A binder at this site on RuvA, a subunit of the Holliday junction branch migration complex, faces a mixed chemical problem. Helices present nonpolar and aromatic side chains alongside acidic ones, while the adjoining loops offer amides, a histidine and backbone groups that need hydrogen-bond partners when buried.

Target sequence: MISFLRGELYALNTETVTIEVNGVGYEVYIPNVNQLSVNLGKEVLIHTYLQVLDNEFKLYGFENKEDLELFKLLISVSGIGAKAALNVLGTINPINFYNAIMSSDEKTLTKIPGIGKKSAQRIIFELKDKLKNHEMPTVKQNDQKVKQDEELIEAMETLGYSRSEVYPVIVKMEKAGELSGDIQKDLKVVLRNIANKVL

Starting nanobody (VHH) sequence: QVQLQESGGGLVQAGGSLRLSCAVSGITVSRVNMYWYRQAPGKQRELVAIILKIGLKLYADSAKGRFTISRDNTKNTVYLQMDNLKPEDTAVYYCNAKYDNDFYWGQGTQVTVSS

Numbering runs sequentially along each chain rather than following an antibody scheme. Nothing here has been tested at the bench: all structures and effects on binding are computed.

Initially, binder Y35, L47, I50, L52 and L58 cover target I95 and Y98, while binder N33 and K98 hydrogen-bond to the stretch from target L131 to N133. Each trial makes substitutions in the reference, the best design so far, which changes only when a variant ranks higher.

Trial 1 introduces V32T, I54V and Y59D, and predicted binding is sharply reduced. The variant cannot be placed reliably on the target. Binder V32 and I54 make only marginal contacts in the reference, but Y59 in CDR2 lies against target E66, where an aspartate could be repelled.

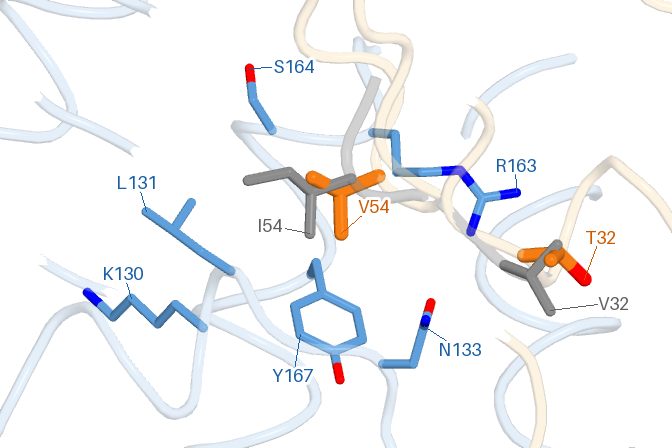
I54V and V32T near target K130, L131 and N133, overlaid on the earlier pose, with old side chains gray, new ones orange and target residues blue. Only one of the repeated predictions is pictured each time, with dashes for its possible hydrogen bonds; the description keeps to bonds found in a majority of the models.

In trial 2, L52Y, D100R and N101K rank far lower, with no dependable binding geometry. Binder L52 normally rests on target Y98, where a tyrosine may be too bulky. The two CDR3 positions only graze target E135, and making them basic does not rescue the design.

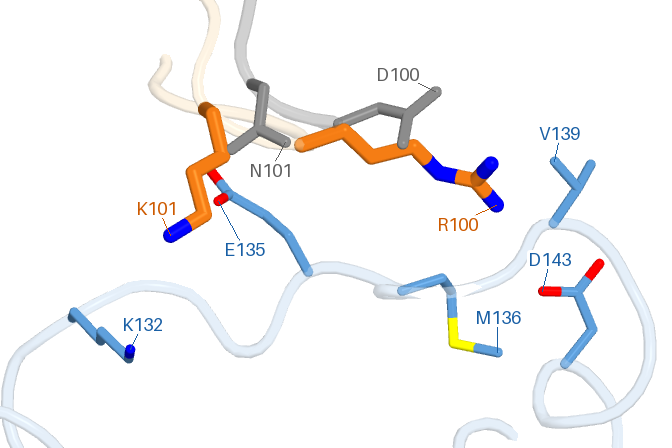
N101K and D100R near target E135 and M136, overlaid on the earlier pose.

The trial 3 combination, R31L, L58W and Y59W, is predicted to be strongly deleterious. Its placement is uncertain. Binder R31 has no stable partner to lose, so crowding by two tryptophans, where L58 meets target Y98 and Y59 meets target E66, is the more plausible cause.

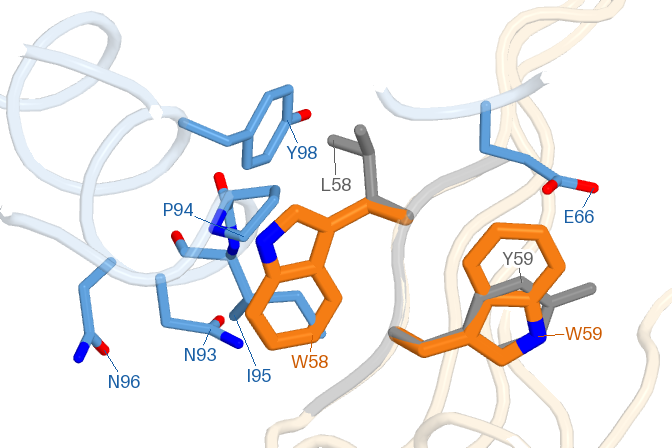
L58W and Y59W near target E66, I95 and Y98, overlaid on the earlier pose.

Trial 4 tests L56F alone, and it underperforms severely in silico. Binder L56 in CDR2 fits against target E69 and L70; with phenylalanine, no credible complex emerges. Both side chains are hydrophobic, suggesting that size or shape matters on this helix.

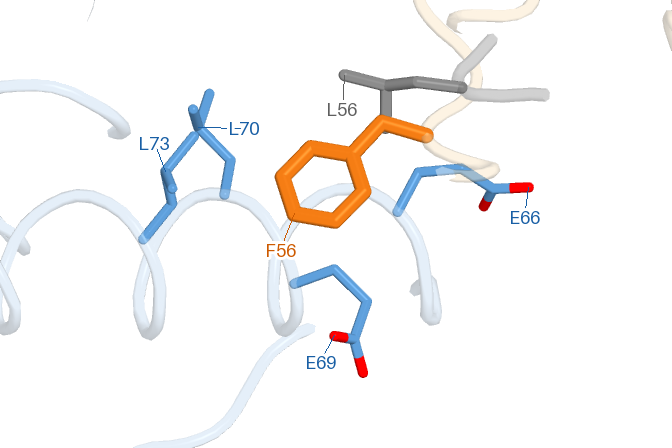
L56F beside target E69, L70 and L73.

With I50F, L52V and L56N, trial 5 is much less likely to bind, by the model. No orientation is well supported. The substitutions enlarge the binder residue on target I95 and Y98, shorten another on Y98, and put an amide against target L70. Any could spoil the nonpolar fit.

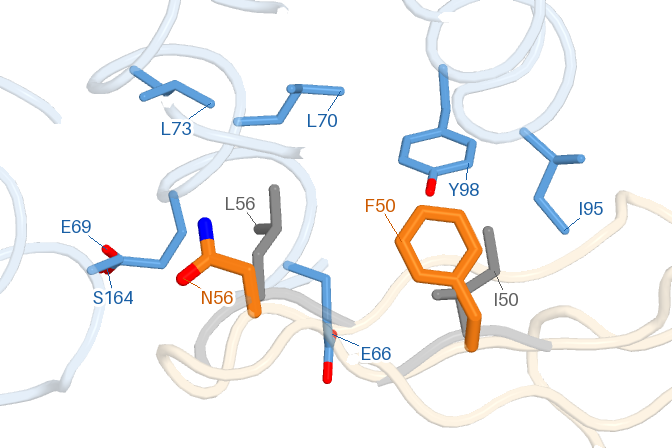
L56N and I50F near target L70, I95 and Y98, overlaid on the earlier pose.

Trial 6 carries S30Q, G55D and Y59Q and ranks far lower, again without a trustworthy pose. Of the three binder positions, only Y59 holds the target, through E66 and a backbone hydrogen bond to N93. Losing its ring may matter, as may replacing a flexible glycine in CDR2.

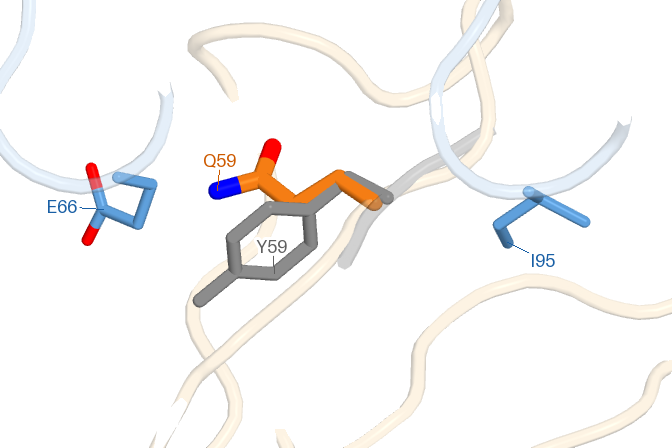
Y59Q near target E66 and I95, overlaid on the earlier pose.

For S30Q, L56W and D100K in trial 7, predicted binding is greatly reduced. The complex is unresolved. Binder positions 30 and 100 contribute little contact, whereas tryptophan replaces the leucine on target E69 and L70, consistent with the poor tolerance of a ring in trial 4.

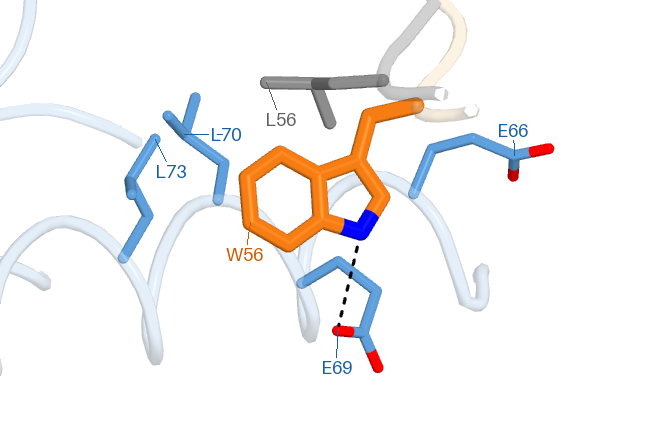
L56W beside target E69, L70 and L73.

Trial 8 combines R31K, K53D and I54E, which are predicted to be deleterious. Binder D53 keeps the lysine's contact with target H134 and adds hydrogen bonds to it, while K31 brushes target E135. However, binder E54 loses the isoleucine's light contact with target K130 and L131, and binder L56 leaves target L70. The added polar bonds apparently do not compensate.

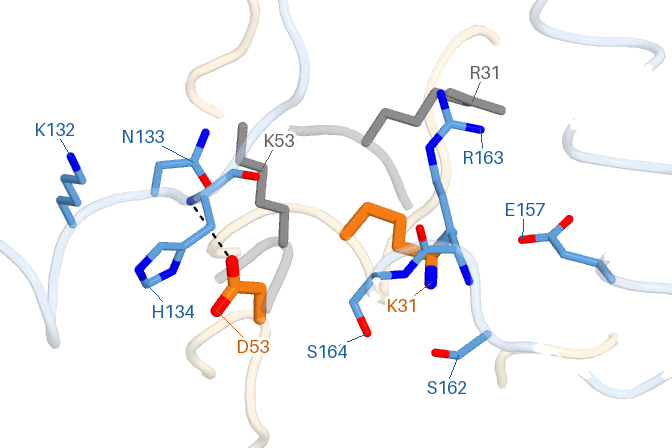
K53D and R31K near target K132, N133 and H134.

V32Q, I54Q and L58N, in trial 9, underperform by a wide margin in silico. The model cannot settle on a pose. Two glutamines replace peripheral contacts, and asparagine replaces the binder leucine on target Y98, probably giving that ring poorer nonpolar cover.

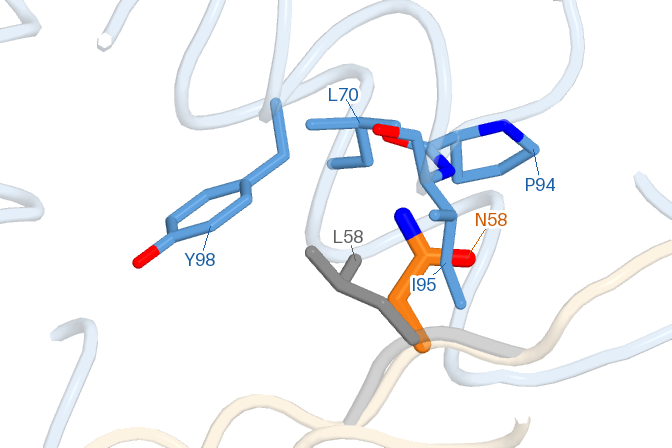
L58N near target P94, I95 and Y98, overlaid on the earlier pose.

Trial 10 makes S30G, L58R and Y59R, and predicted binding is heavily reduced. No reliable contacts can be read. Although arginine might complement target E66, the pair of arginines displaces the binder leucine and tyrosine that lie on target Y98 and E66, and may bring charge onto a nonpolar patch.

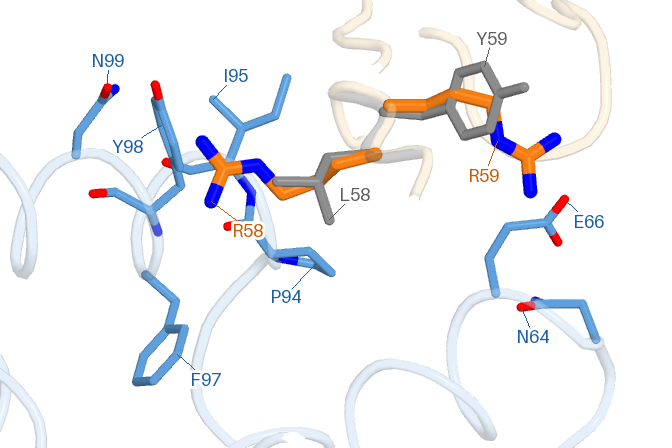
L58R and Y59R near target E66, I95 and Y98, overlaid on the earlier pose.

In trial 11, the single substitution Y99E improves predicted binding. The CDR3 tyrosine has no lasting target contact, whereas the glutamate lies against target M136. The pose shifts: binder S30 reaches target E150, and binder R31 forms a salt bridge with target D149 and leans on target Y167. The benefit may therefore be partly indirect. This variant becomes the reference.

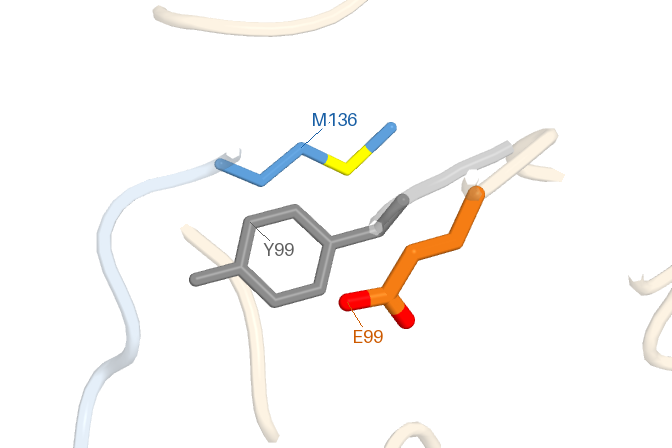
Y99E beside target M136, with the old binder overlaid on the new pose.

Trial 12 adds R31N, K53A and D100K, and predicted binding is essentially unchanged. In a shifted pose, binder position 31 trades salt bridges with target D149 and E174 for a main-chain hydrogen bond with target H134. Binder A53 also meets H134, giving up the lysine's contacts with target K132, R163 and Y167; position 100 remains unengaged. The two contact sets appear roughly equivalent, and the reference stands.

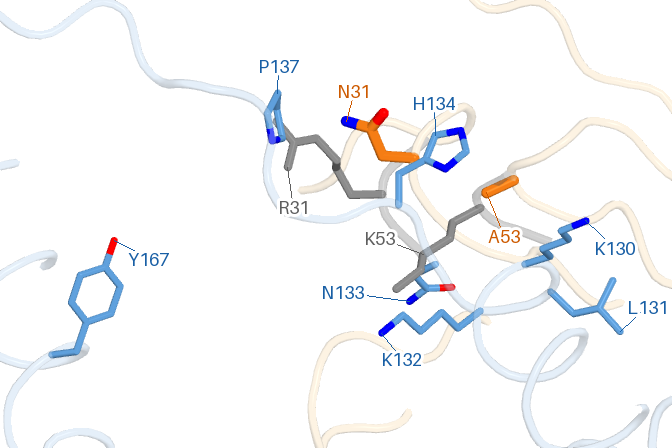
R31N and K53A near target N133, H134 and Y167.

K53R, K98P and E99Y rank lower in trial 13. Binder R53 keeps only the hydrogen bond to the target K132 backbone. Proline, which has no backbone NH, loses binder K98's main-chain bond to target N133. Restoring tyrosine at 99 removes the target M136 contact, and the D149 salt bridge disappears as the pose moves. Each loss could contribute.

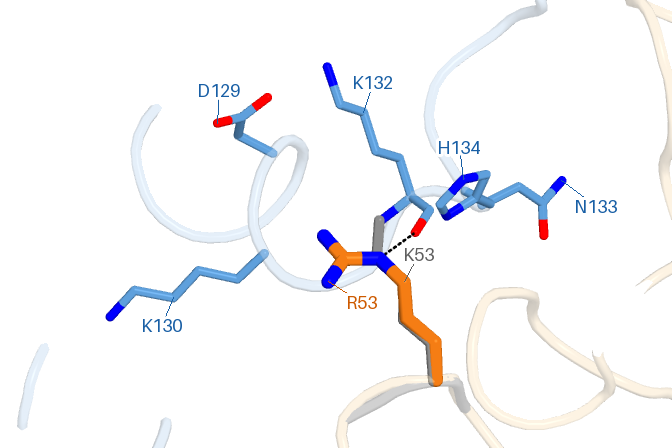
K53R near target K132, N133 and H134, with the old binder overlaid on the new pose.

Trial 14 brings Y35F, K53A and K57R, together predicted to be beneficial. Binder F35 keeps its ring on target Y98 but loses the hydrogen bond, and binder E99 now bonds to that tyrosine instead. A53 retains contact with target R163 and Y167, R57 skims target E66 as the lysine did, and binder V32 settles against target N133. No single substitution can be credited, and all three enter the reference.

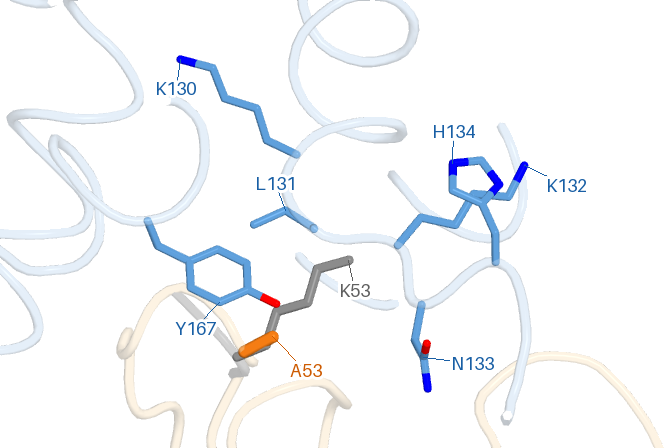
K53A near target K132, H134 and Y167.

With R31N, V32N and F103D, trial 15 is more likely to bind, by the model. Binder N31 exchanges the arginine's salt bridges for contact and a main-chain hydrogen bond with target H134. N32 adds a hydrogen bond to target N133 that valine's side chain cannot make, while position 103 touches the target in neither form. The pose shifts, drawing binder A53 onto H134. Better pairing of CDR1 with this polar loop may explain the gain, and the set is carried forward.

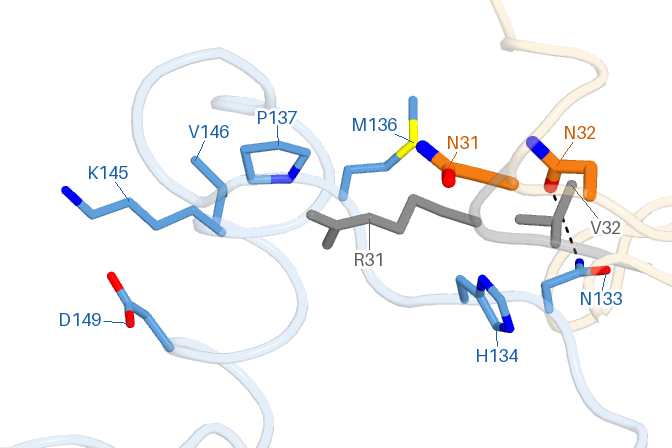
R31N and V32N near target N133, H134 and D149.

Trial 16 applies N32D, I54K and L58Q and ranks far lower. The complex becomes ill-defined. Aspartate lacks the amide donor that binder N32 can offer target N133, lysine adds charge near target K130, and glutamine replaces the leucine covering target P94 and Y98. Their effects cannot be separated.

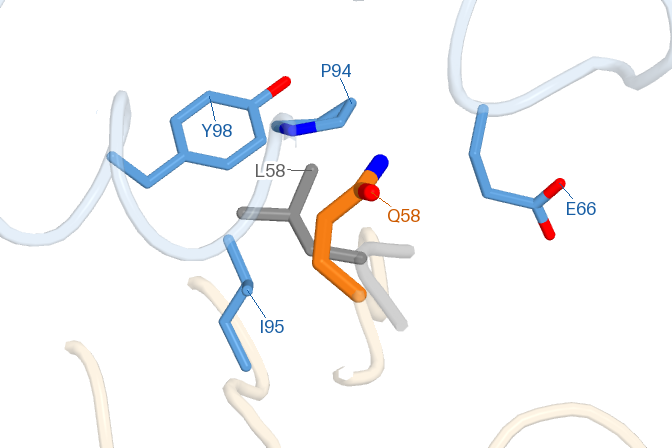
L58Q beside target P94, I95 and Y98.

In trial 17, N31I, N32R and L58E are predicted to be highly deleterious, leaving no convincing pose. Both binder asparagines facing target N133 and H134 give way to bulkier residues, and a carboxylate at binder position 58 would probably be costly to bury against target P94 and Y98.

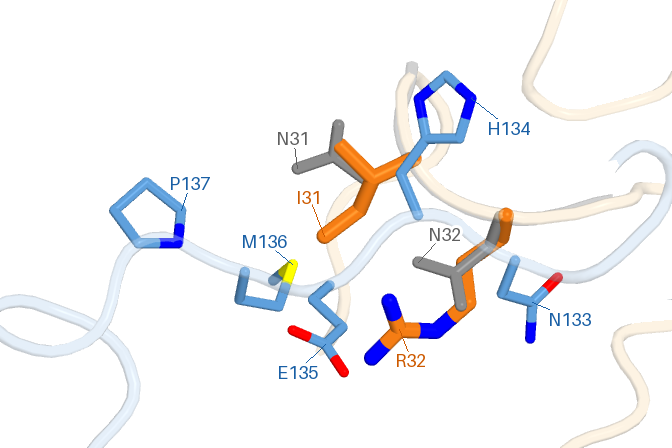
N31I and N32R near target N133 and H134, overlaid on the earlier pose.

Trial 18, with S30T, N31A and I50V, underperforms in silico. Binder T30 gains a hydrogen bond to target E150 in a shifted pose, but A31 loses the bond to target H134, and the shorter V50 no longer holds target I95 and Y98. These losses seem to outweigh the gain.

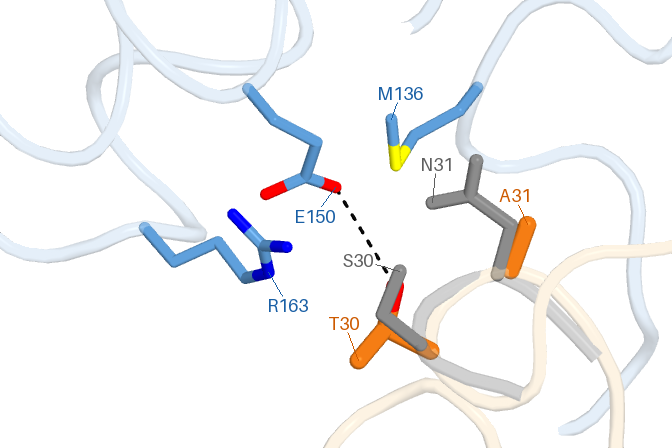
N31A and S30T near target M136 and E150, with the old binder overlaid on the new pose.

The best design overall is that of trial 15, carrying R31N, V32N, Y35F, K53A, K57R, Y99E and F103D. Its predicted binding is greatly improved over the start, and its interface is modelled with confidence.

Final sequence: QVQLQESGGGLVQAGGSLRLSCAVSGITVSNNNMFWYRQAPGKQRELVAIILAIGLRLYADSAKGRFTISRDNTKNTVYLQMDNLKPEDTAVYYCNAKEDNDDYWGQGTQVTVSS

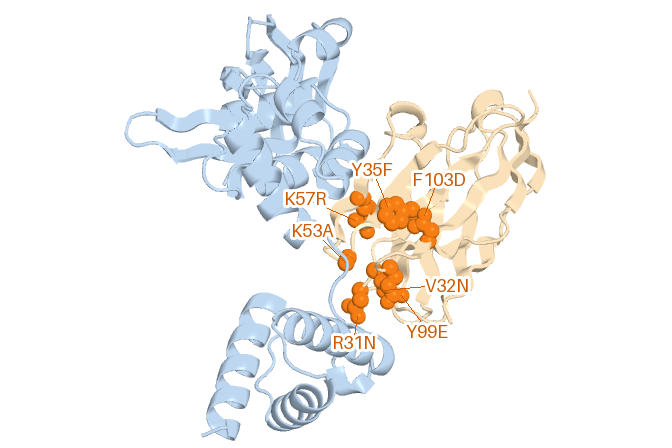
The final complex, with the target pale blue, the binder pale orange and side chains that differ from the start as orange spheres.

The predictions favor close nonpolar cover of target P94, I95 and Y98 by binder F35, L47, I50, L52 and L58. They also favor keeping binder L56 against target E69 and Y59 against target E66, flanked by a hydrogen bond from binder D61 to target N93 and a salt bridge from binder K64 to target D67. Along target L131 to H134, they favor compact amides at binder positions 31 to 33, a small residue at 53 and an intact backbone bond at 98. Glutamate is preferred to tyrosine at binder 99, although it has no steady contact in the final interface.

The model disfavors an aromatic ring at binder 56, and every variant altering 50, 52, 58 or 59 ranks lower, though always alongside other substitutions. Added bulk, shortening or charge at these positions is therefore best avoided, and extra peripheral hydrogen bonds do not appear to make up for lost nonpolar contact.